Student: The target is transmembrane protein 256 homolog from Pentapetalae.

Target sequence: MDPSMWHRIAAVSGVAALGLGTYGAHVFKPENPTYKEVWQTASLYHLTHTAALLAAPITKHPNIFGGLLTTGILAFSGTCYTVALLEDRKYSTLAPFGGFAFIGAWASLLF

Starting minibinder: DEKIQELANLIMQYMVIVVEEGEEDSPEARKKAIEELESLLPKLKEYGPDNPVGVGMIILTEMALEDLKQ

A model of the two together, with the target as the first chain:
């Protein structure tokens, strides 16, 4: 896989993260206000790990770093956005999986 | 939930395919990854459209296939 693909994925994810962040700040009005905090956490992790994804092409293992980061973004942030929108924590099952994927991505830089 | 657990399994398959192709970095690994991602995509489309995580996985898988096939 061409390492520059991770830049294209980061571009798509970054635009989405900014759109979702703007939505969370100005439009999203959950009935239970604790779901604003869930959305904010999703947005923070989405944007920070999207920025990290820009580094994948210069790592020793671009597909390990990029694959784990994108897995984490979808499983953690995507799940948290879903939980917040539906106001239903039964959808939170994938979030811990995404968190471990993020940890694995950062750890992969040591090897 | 059975649907969520199946989606988690599909995400894991995606990650393994992408990692293995990148580590092997050969024409044979590319062909194998294309075949495996093409097998994965219809499963994602079955579970994915009703779930934002699934939609994202479809997009990632399609982008990976486009890159591998050029």
């Amino acid at each position: 896989m061409d390492p520059s693909m991770w830049h294209r994925i980061a571009a798509v994810s970054g635009v989405a993260a900014l759109g979702l962040g703007t939505y969370g700040a100005h439009v999203f009005k959950p009935e239970n206000p604790t779901y604003k905090e869930v959305w904010q956490t999703a947005s923070l992790y989405h944007l920070t790990h999207t920025a990290a994804l820009l580094a994948a092409p210069i790592t020793k293992h671009p597909n390990i770093f990029g694959g784990l980061l994108t897995t984490g973004i979808l499983a953690f942030s995507g799940t948290c956005y879903t939980v917040a929108l539906l106001e239903d924590r039964k959808y939170s099952t994938l979030a811990p999986f995404g968190g471990f994927a993020f940890i694995g991505a950062w750890a992969s830089l040591l090897f | 939930d059975e649907k969520i657990q199946e989606l988690a399994n599909l995400i894991m398959q995606y990650m393994v395919i992408v990692v293995e192709e990148g580590e092997e970095d050969s024409p044979e690994a590319r062909k194998k990854a294309i075949e495996e991602l093409e097998s994965l995509l219809p499963k994602l489309k079955e579970y994915g459209p009703d779930n934002p995580v699934g939609v994202g996985m479809i997009i990632l898988t399609e982008m990976a296939l486009e890159d591998l096939k050029q």

Tutor: Every structure and outcome we discuss is predicted, and none comes from a measurement.

Student: Does M15G+L60V+D67S make this binder stickier to the target?

Tutor: No, it's predicted to be less sticky. In the starting design, our parent, M15 rests on target L68, L60 on target I9, T70 and L74, and D67 on target M1, D2 and M5. The candidate has no reliable bound structure. Shrinking two hydrophobic side chains probably costs packing, but the three effects can't be separated.

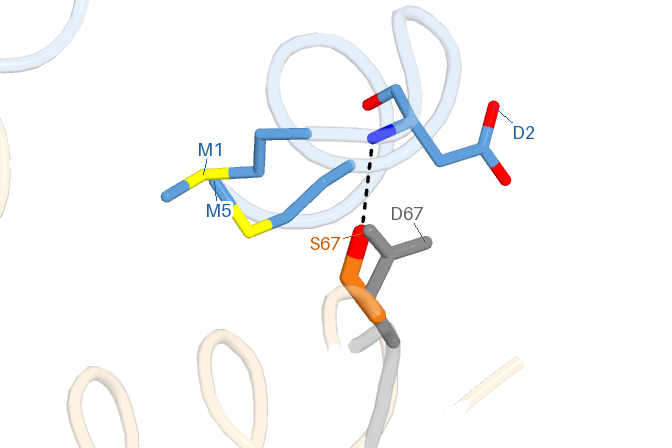
Binder D67S beside target M1, D2 and M5, with the old side chain gray, the new one orange and target residues blue. Each close-up shows one of several predicted models, with close polar atoms joined by dashes; only those that persist from model to model count as bonds in the text.

Student: Does M63L reduce the binder's affinity for the target?

Tutor: Yes, predicted affinity seems to decrease. Binder M63 lies against target R8, I9 and V12, and with leucine the docking becomes uncertain. Both side chains are hydrophobic, so perhaps flexible methionine follows this surface better than branched leucine.

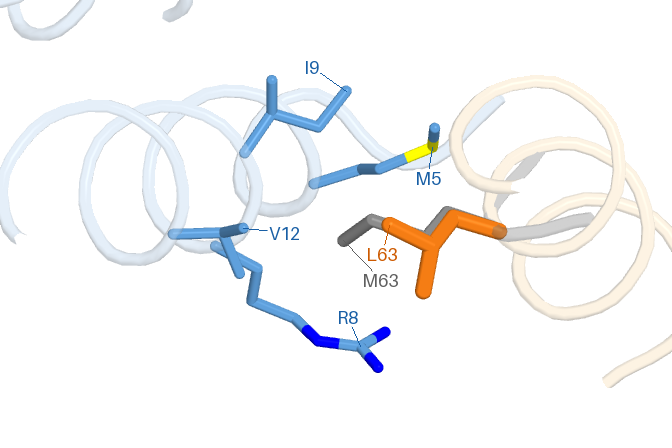
Binder M63L overlaid on the parent's pose, with target M5, R8, I9 and V12.

Student: Can you help me understand how A8F+V18L+E21T affects recognition of the target?

Tutor: Modelled recognition suffers. The parent's A8 grazes target L94. Its V18 contacts target M1, W6 and N63, and its E21 hydrogen-bonds to the backbone of target M1. The new residues can't be placed with confidence, so crowding and loss of that bond are only possibilities.

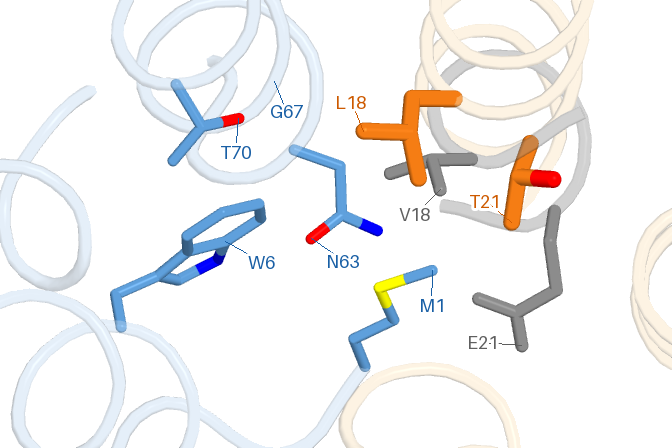
Binder V18L+E21T with target M1, W6, N63, G67 and T70.

Student: Is E62K a neutral change as far as binding goes?

Tutor: No, it's predicted to be detrimental. Binder E62, on helix 3, makes no consistent contact with the target, yet reversing its charge leaves the complex poorly defined. The contacts don't explain this.

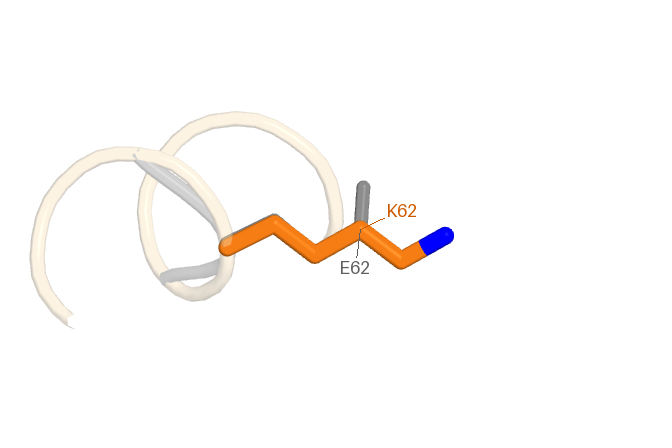
Binder E62K overlaid on the parent's pose, with no target residue near enough to draw.

Student: Would ordering E66K give me a better binder than I have now?

Tutor: No, a worse binder is expected. Binder E66 forms a salt bridge with target R8. The candidate's position is uncertain, but lysine would put a positive charge near that arginine, plausibly turning attraction into repulsion.

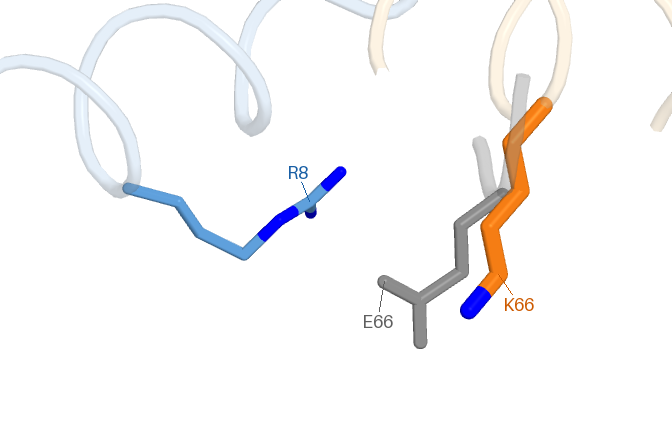
Binder E66K with target R8.

Student: What's your best estimate of whether I11T+E21R+V53N strengthens, weakens or preserves binding?

Tutor: Weakens, by this prediction. The parent's I11 sits against target T71 and F97, its V53 against target L74 and G78, and its E21 bonds to the backbone of target M1. No dependable arrangement emerges for the candidate. Making two hydrophobic contacts polar may hurt, though E21R could contribute too.

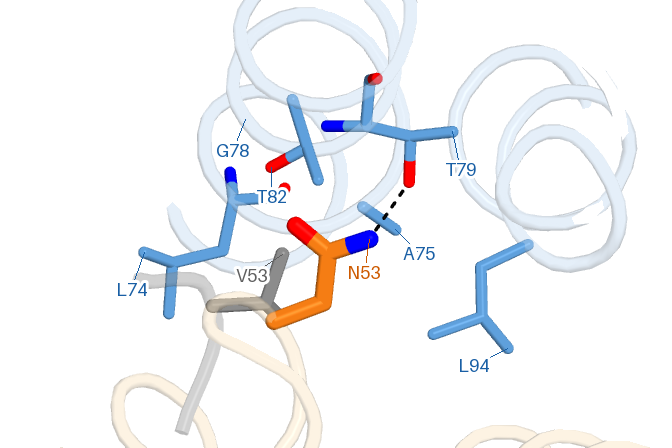
Binder V53N with target L74, A75, G78, T79, T82 and L94.

Student: Does D67N make this binder stickier to the target?

Tutor: Yes, it's predicted to be far stickier, and it becomes the parent. Binder D67 hydrogen-bonds to the backbone of target D2, but holds a negative charge close to that residue's own. Asparagine keeps the bond and the packing with target D2 and M5, so the likely benefit is removing repulsion with almost no change in shape.

Other contacts shift too. Binder A8, M15 and V53 pick up target F97, T71 and A75, respectively, while binder I11, E23 and M63 stop packing against target F97, I64 and R8.

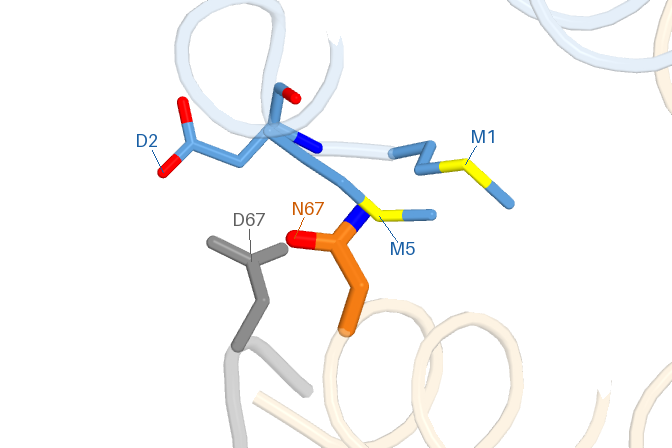
Binder D67N with target M1, D2 and M5.

Student: Does I59L reduce the new parent's affinity for the target?

Tutor: Yes, computed affinity seems to decrease sharply. Neither isoleucine nor leucine at binder position 59 touches the target consistently, so the contacts offer no explanation.

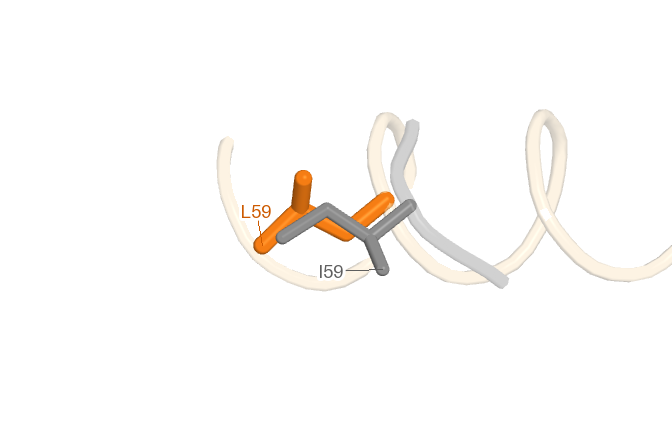
Binder I59L, with no target residue close enough to show.

Student: I wonder what M15Q does to how well the binder recognises the target.

Tutor: Predicted recognition suffers greatly. Binder M15 nestles against target L68, T71 and A101. Glutamine keeps those neighbours and even adds a hydrogen bond to the backbone of target F97. Presumably that bond doesn't repay the cost of moving an amide out of water into a largely nonpolar patch.

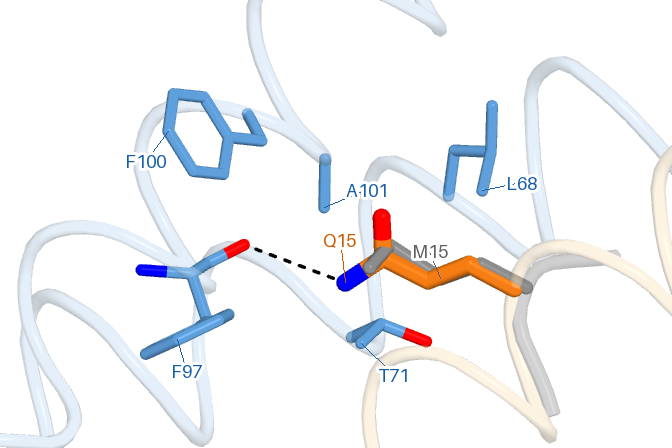
Binder M15Q with target L68, T71, F97, F100 and A101.

Student: Is V53H a neutral change for binding?

Tutor: No, it's modelled as highly detrimental. Binder V53 fits among target L74, A75, G78 and L94, whereas the histidine candidate finds no convincing placement. A larger, more polar ring probably suits this snug hydrophobic site poorly.

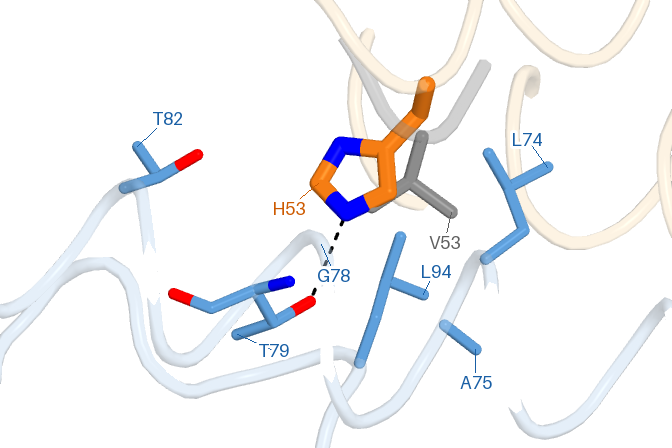
Binder V53H with target L74, A75, G78, T79, T82 and L94.

Student: Would ordering I4Q+A8Q+N67F give me a better binder?

Tutor: No, a much worse one is predicted. The parent's I4 meets target T93 and L94, its A8 meets target F97, and its N67 bonds to the backbone of target D2. The new contacts are unresolved. The glutamines add polarity and phenylalanine's side chain can't make that bond, so any of these replacements could be responsible.

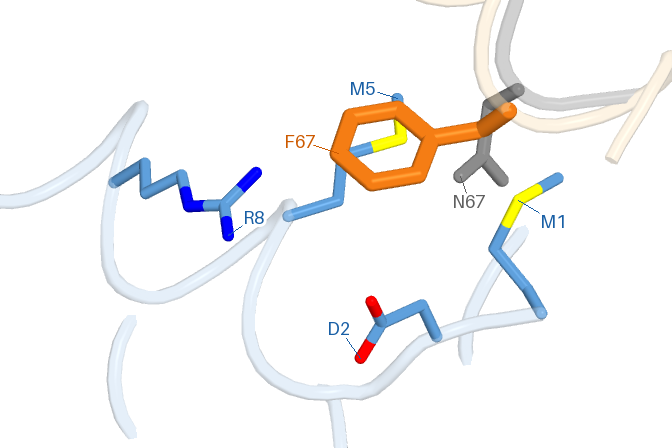
Binder N67F with target M1, D2, M5 and R8.

Student: Could you estimate whether A8K strengthens, weakens or preserves binding?

Tutor: Weakens it greatly, by the computed estimate. Binder A8 touches target F97, and lysine reaches target L94 as well. Binder I11 regains target F97, but binder M15 and M57 lose target T71, and binder V53 loses target G78. A long, charged side chain here may nudge the binder out of its fit elsewhere.

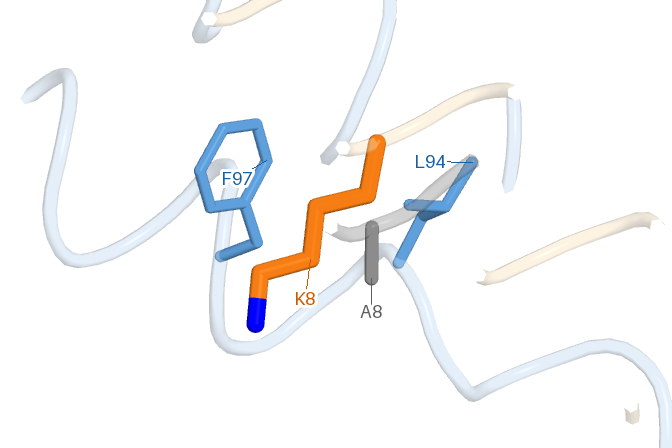
Binder A8K with target L94 and F97.

Student: Does V53I+G56A+N67E make the binder stickier?

Tutor: No, far less sticky in the prediction. The parent's V53 occupies the site around target L74, its G56 skims that same leucine, and its N67 adjoins target D2. The candidate doesn't dock reliably. Glutamate would restore negative charge near target D2, and the other replacements might crowd target L74, but neither effect is isolated.

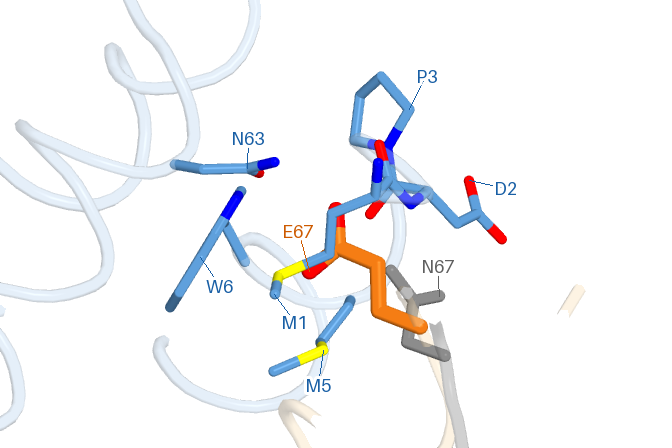
Binder N67E overlaid on the parent's pose, with target M1, D2, P3, M5, W6 and N63.

Student: Does I4V reduce affinity for the target?

Tutor: Yes, modelled affinity seems to fall steeply. Binder V4 contacts target T93 and L94 just as I4 does. The shorter side chain may cover them less fully, but the contacts don't account for so large a drop.

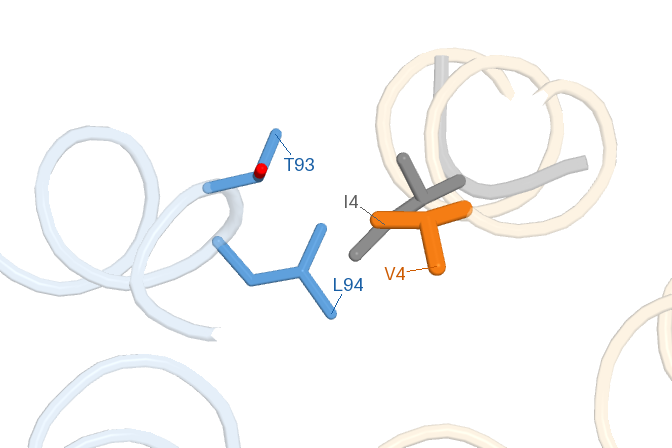
Binder I4V with target T93 and L94.

Student: Could you help me understand the effect of Y14R on recognition?

Tutor: Recognition is predicted to suffer badly. Binder Y14 only brushes target G67 and T71, and arginine makes no lasting contact. Binder N67 also loses its hydrogen bond to the backbone of target D2, which hints at an indirect disturbance of the fit.

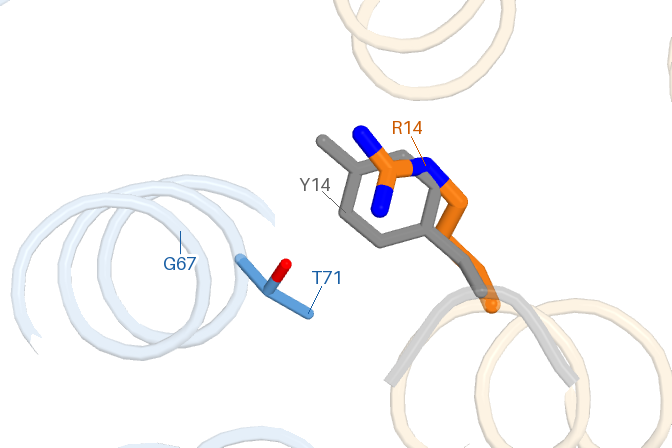
Binder Y14R with target G67 and T71.

Student: Is A8F+V18Y+E21T neutral as far as binding goes?

Tutor: No, it's computed to be very detrimental. Binder F8 adds target L94 to the existing contact with F97. Binder Y18 presses on target M1, W6 and G67, where valine made only glancing contacts, while binder T21 loses this parent's hydrogen bond to target N63.

Binder D1 gains a salt bridge with target K90, binder I4 trades target T93 for K90 and Y91, and binder V53 loses target A75 and L94. The bulky rings may shift the binder, though no replacement can be blamed alone.

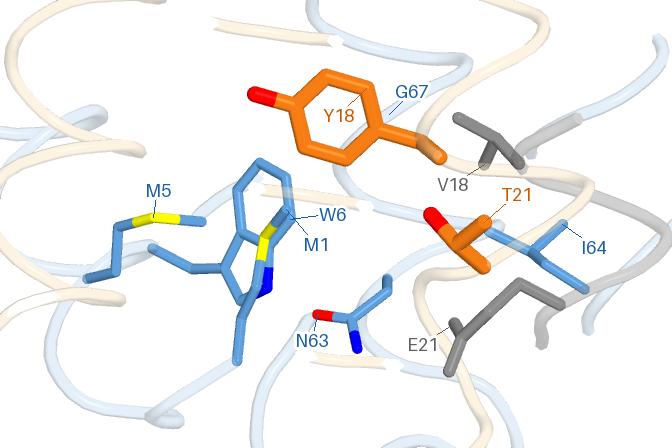
Binder V18Y+E21T with target M1, M5, W6, N63, I64 and G67.

Student: Would ordering Y14F+E23L+A64M give me a better binder than I have now?

Tutor: Yes, a better binder is predicted, and it becomes the parent. Binder F14 brushes target G67 and T71 as tyrosine does. Binder L23 settles against target I64, which E23 hardly reaches. Binder M64 engages target W6 and N63, whereas A64 only grazes target M1 and M5. The added packing plausibly outweighs binder L60 losing target L74, but the credit belongs to the set.

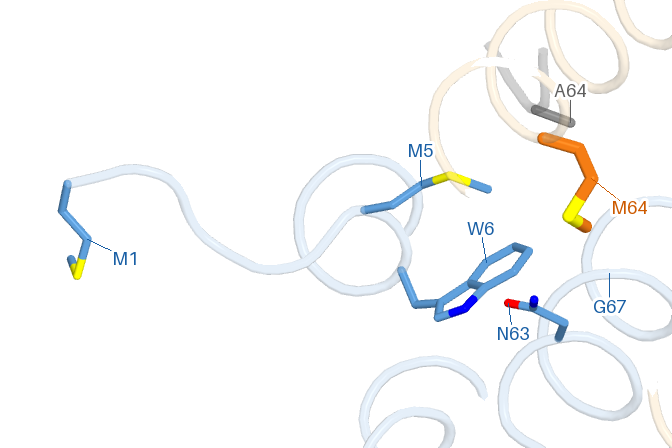
Binder A64M with target M1, M5, W6, N63 and G67.

Student: By your best estimate, does A8Q+V53L+N67E strengthen, weaken or preserve binding?

Tutor: Weakens it substantially, by this prediction. The parent's A8 lies against target F97, its V53 against target L74, A75 and L94, and its N67 against target M5. The candidate has no trustworthy bound arrangement. Larger side chains at binder positions 8 and 53, and renewed negative charge near target D2, could all contribute.

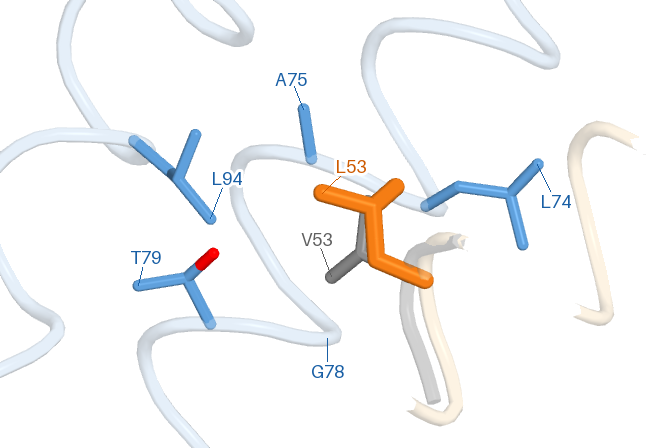
Binder V53L with target L74, A75, G78, T79 and L94.

Student: Which design comes out best overall?

Tutor: The one carrying Y14F+E23L+A64M+D67N. It's predicted to bind far better than the starting design, and its interface is modelled with confidence.

Final sequence: DEKIQELANLIMQFMVIVVEEGLEDSPEARKKAIEELESLLPKLKEYGPDNPVGVGMIILTEMMLENLKQ

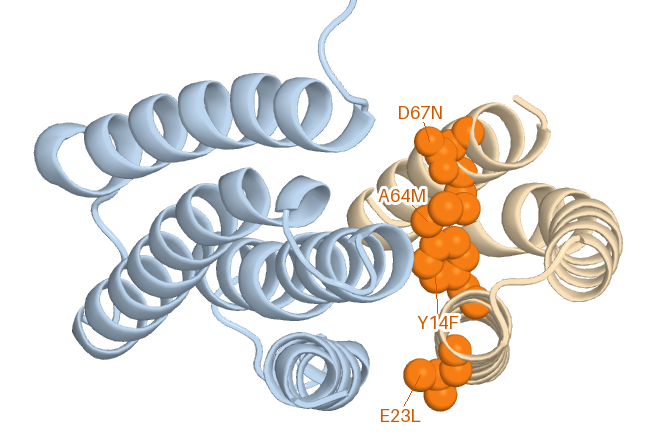
The final complex, with the target pale blue, the binder pale orange and side chains that differ from the start as orange spheres.

Student: What does this target want from a binder?

Tutor: The predictions favor a mostly hydrophobic face built from two helices. On helix 1, binder I4, L7 and I11 cover target L94, binder A8 and M12 meet target F97, and binder M15 lies on target L68, T71 and A101. On helix 3, binder V53 fits against target L74, A75 and L94, binder M57 and L60 meet target T71 and T70, and binder M63 rests on target M5 and I9.

Shape seems to matter as well as hydrophobicity. In the binder, the predictions favor isoleucine at 4, small alanine at 8, compact valine at 53 and flexible methionine at 15 and 63, with F14, L23 and M64 supported as a group. Near the target's N-terminus they favor neutral asparagine at binder position 67, and glutamate over lysine at 66.

They argue against negative charge at binder position 67, long or bulky side chains at 8, polar ones at 15 or 53, and arginine at 14. They also favor keeping binder I59 and E62, although neither touches the target consistently.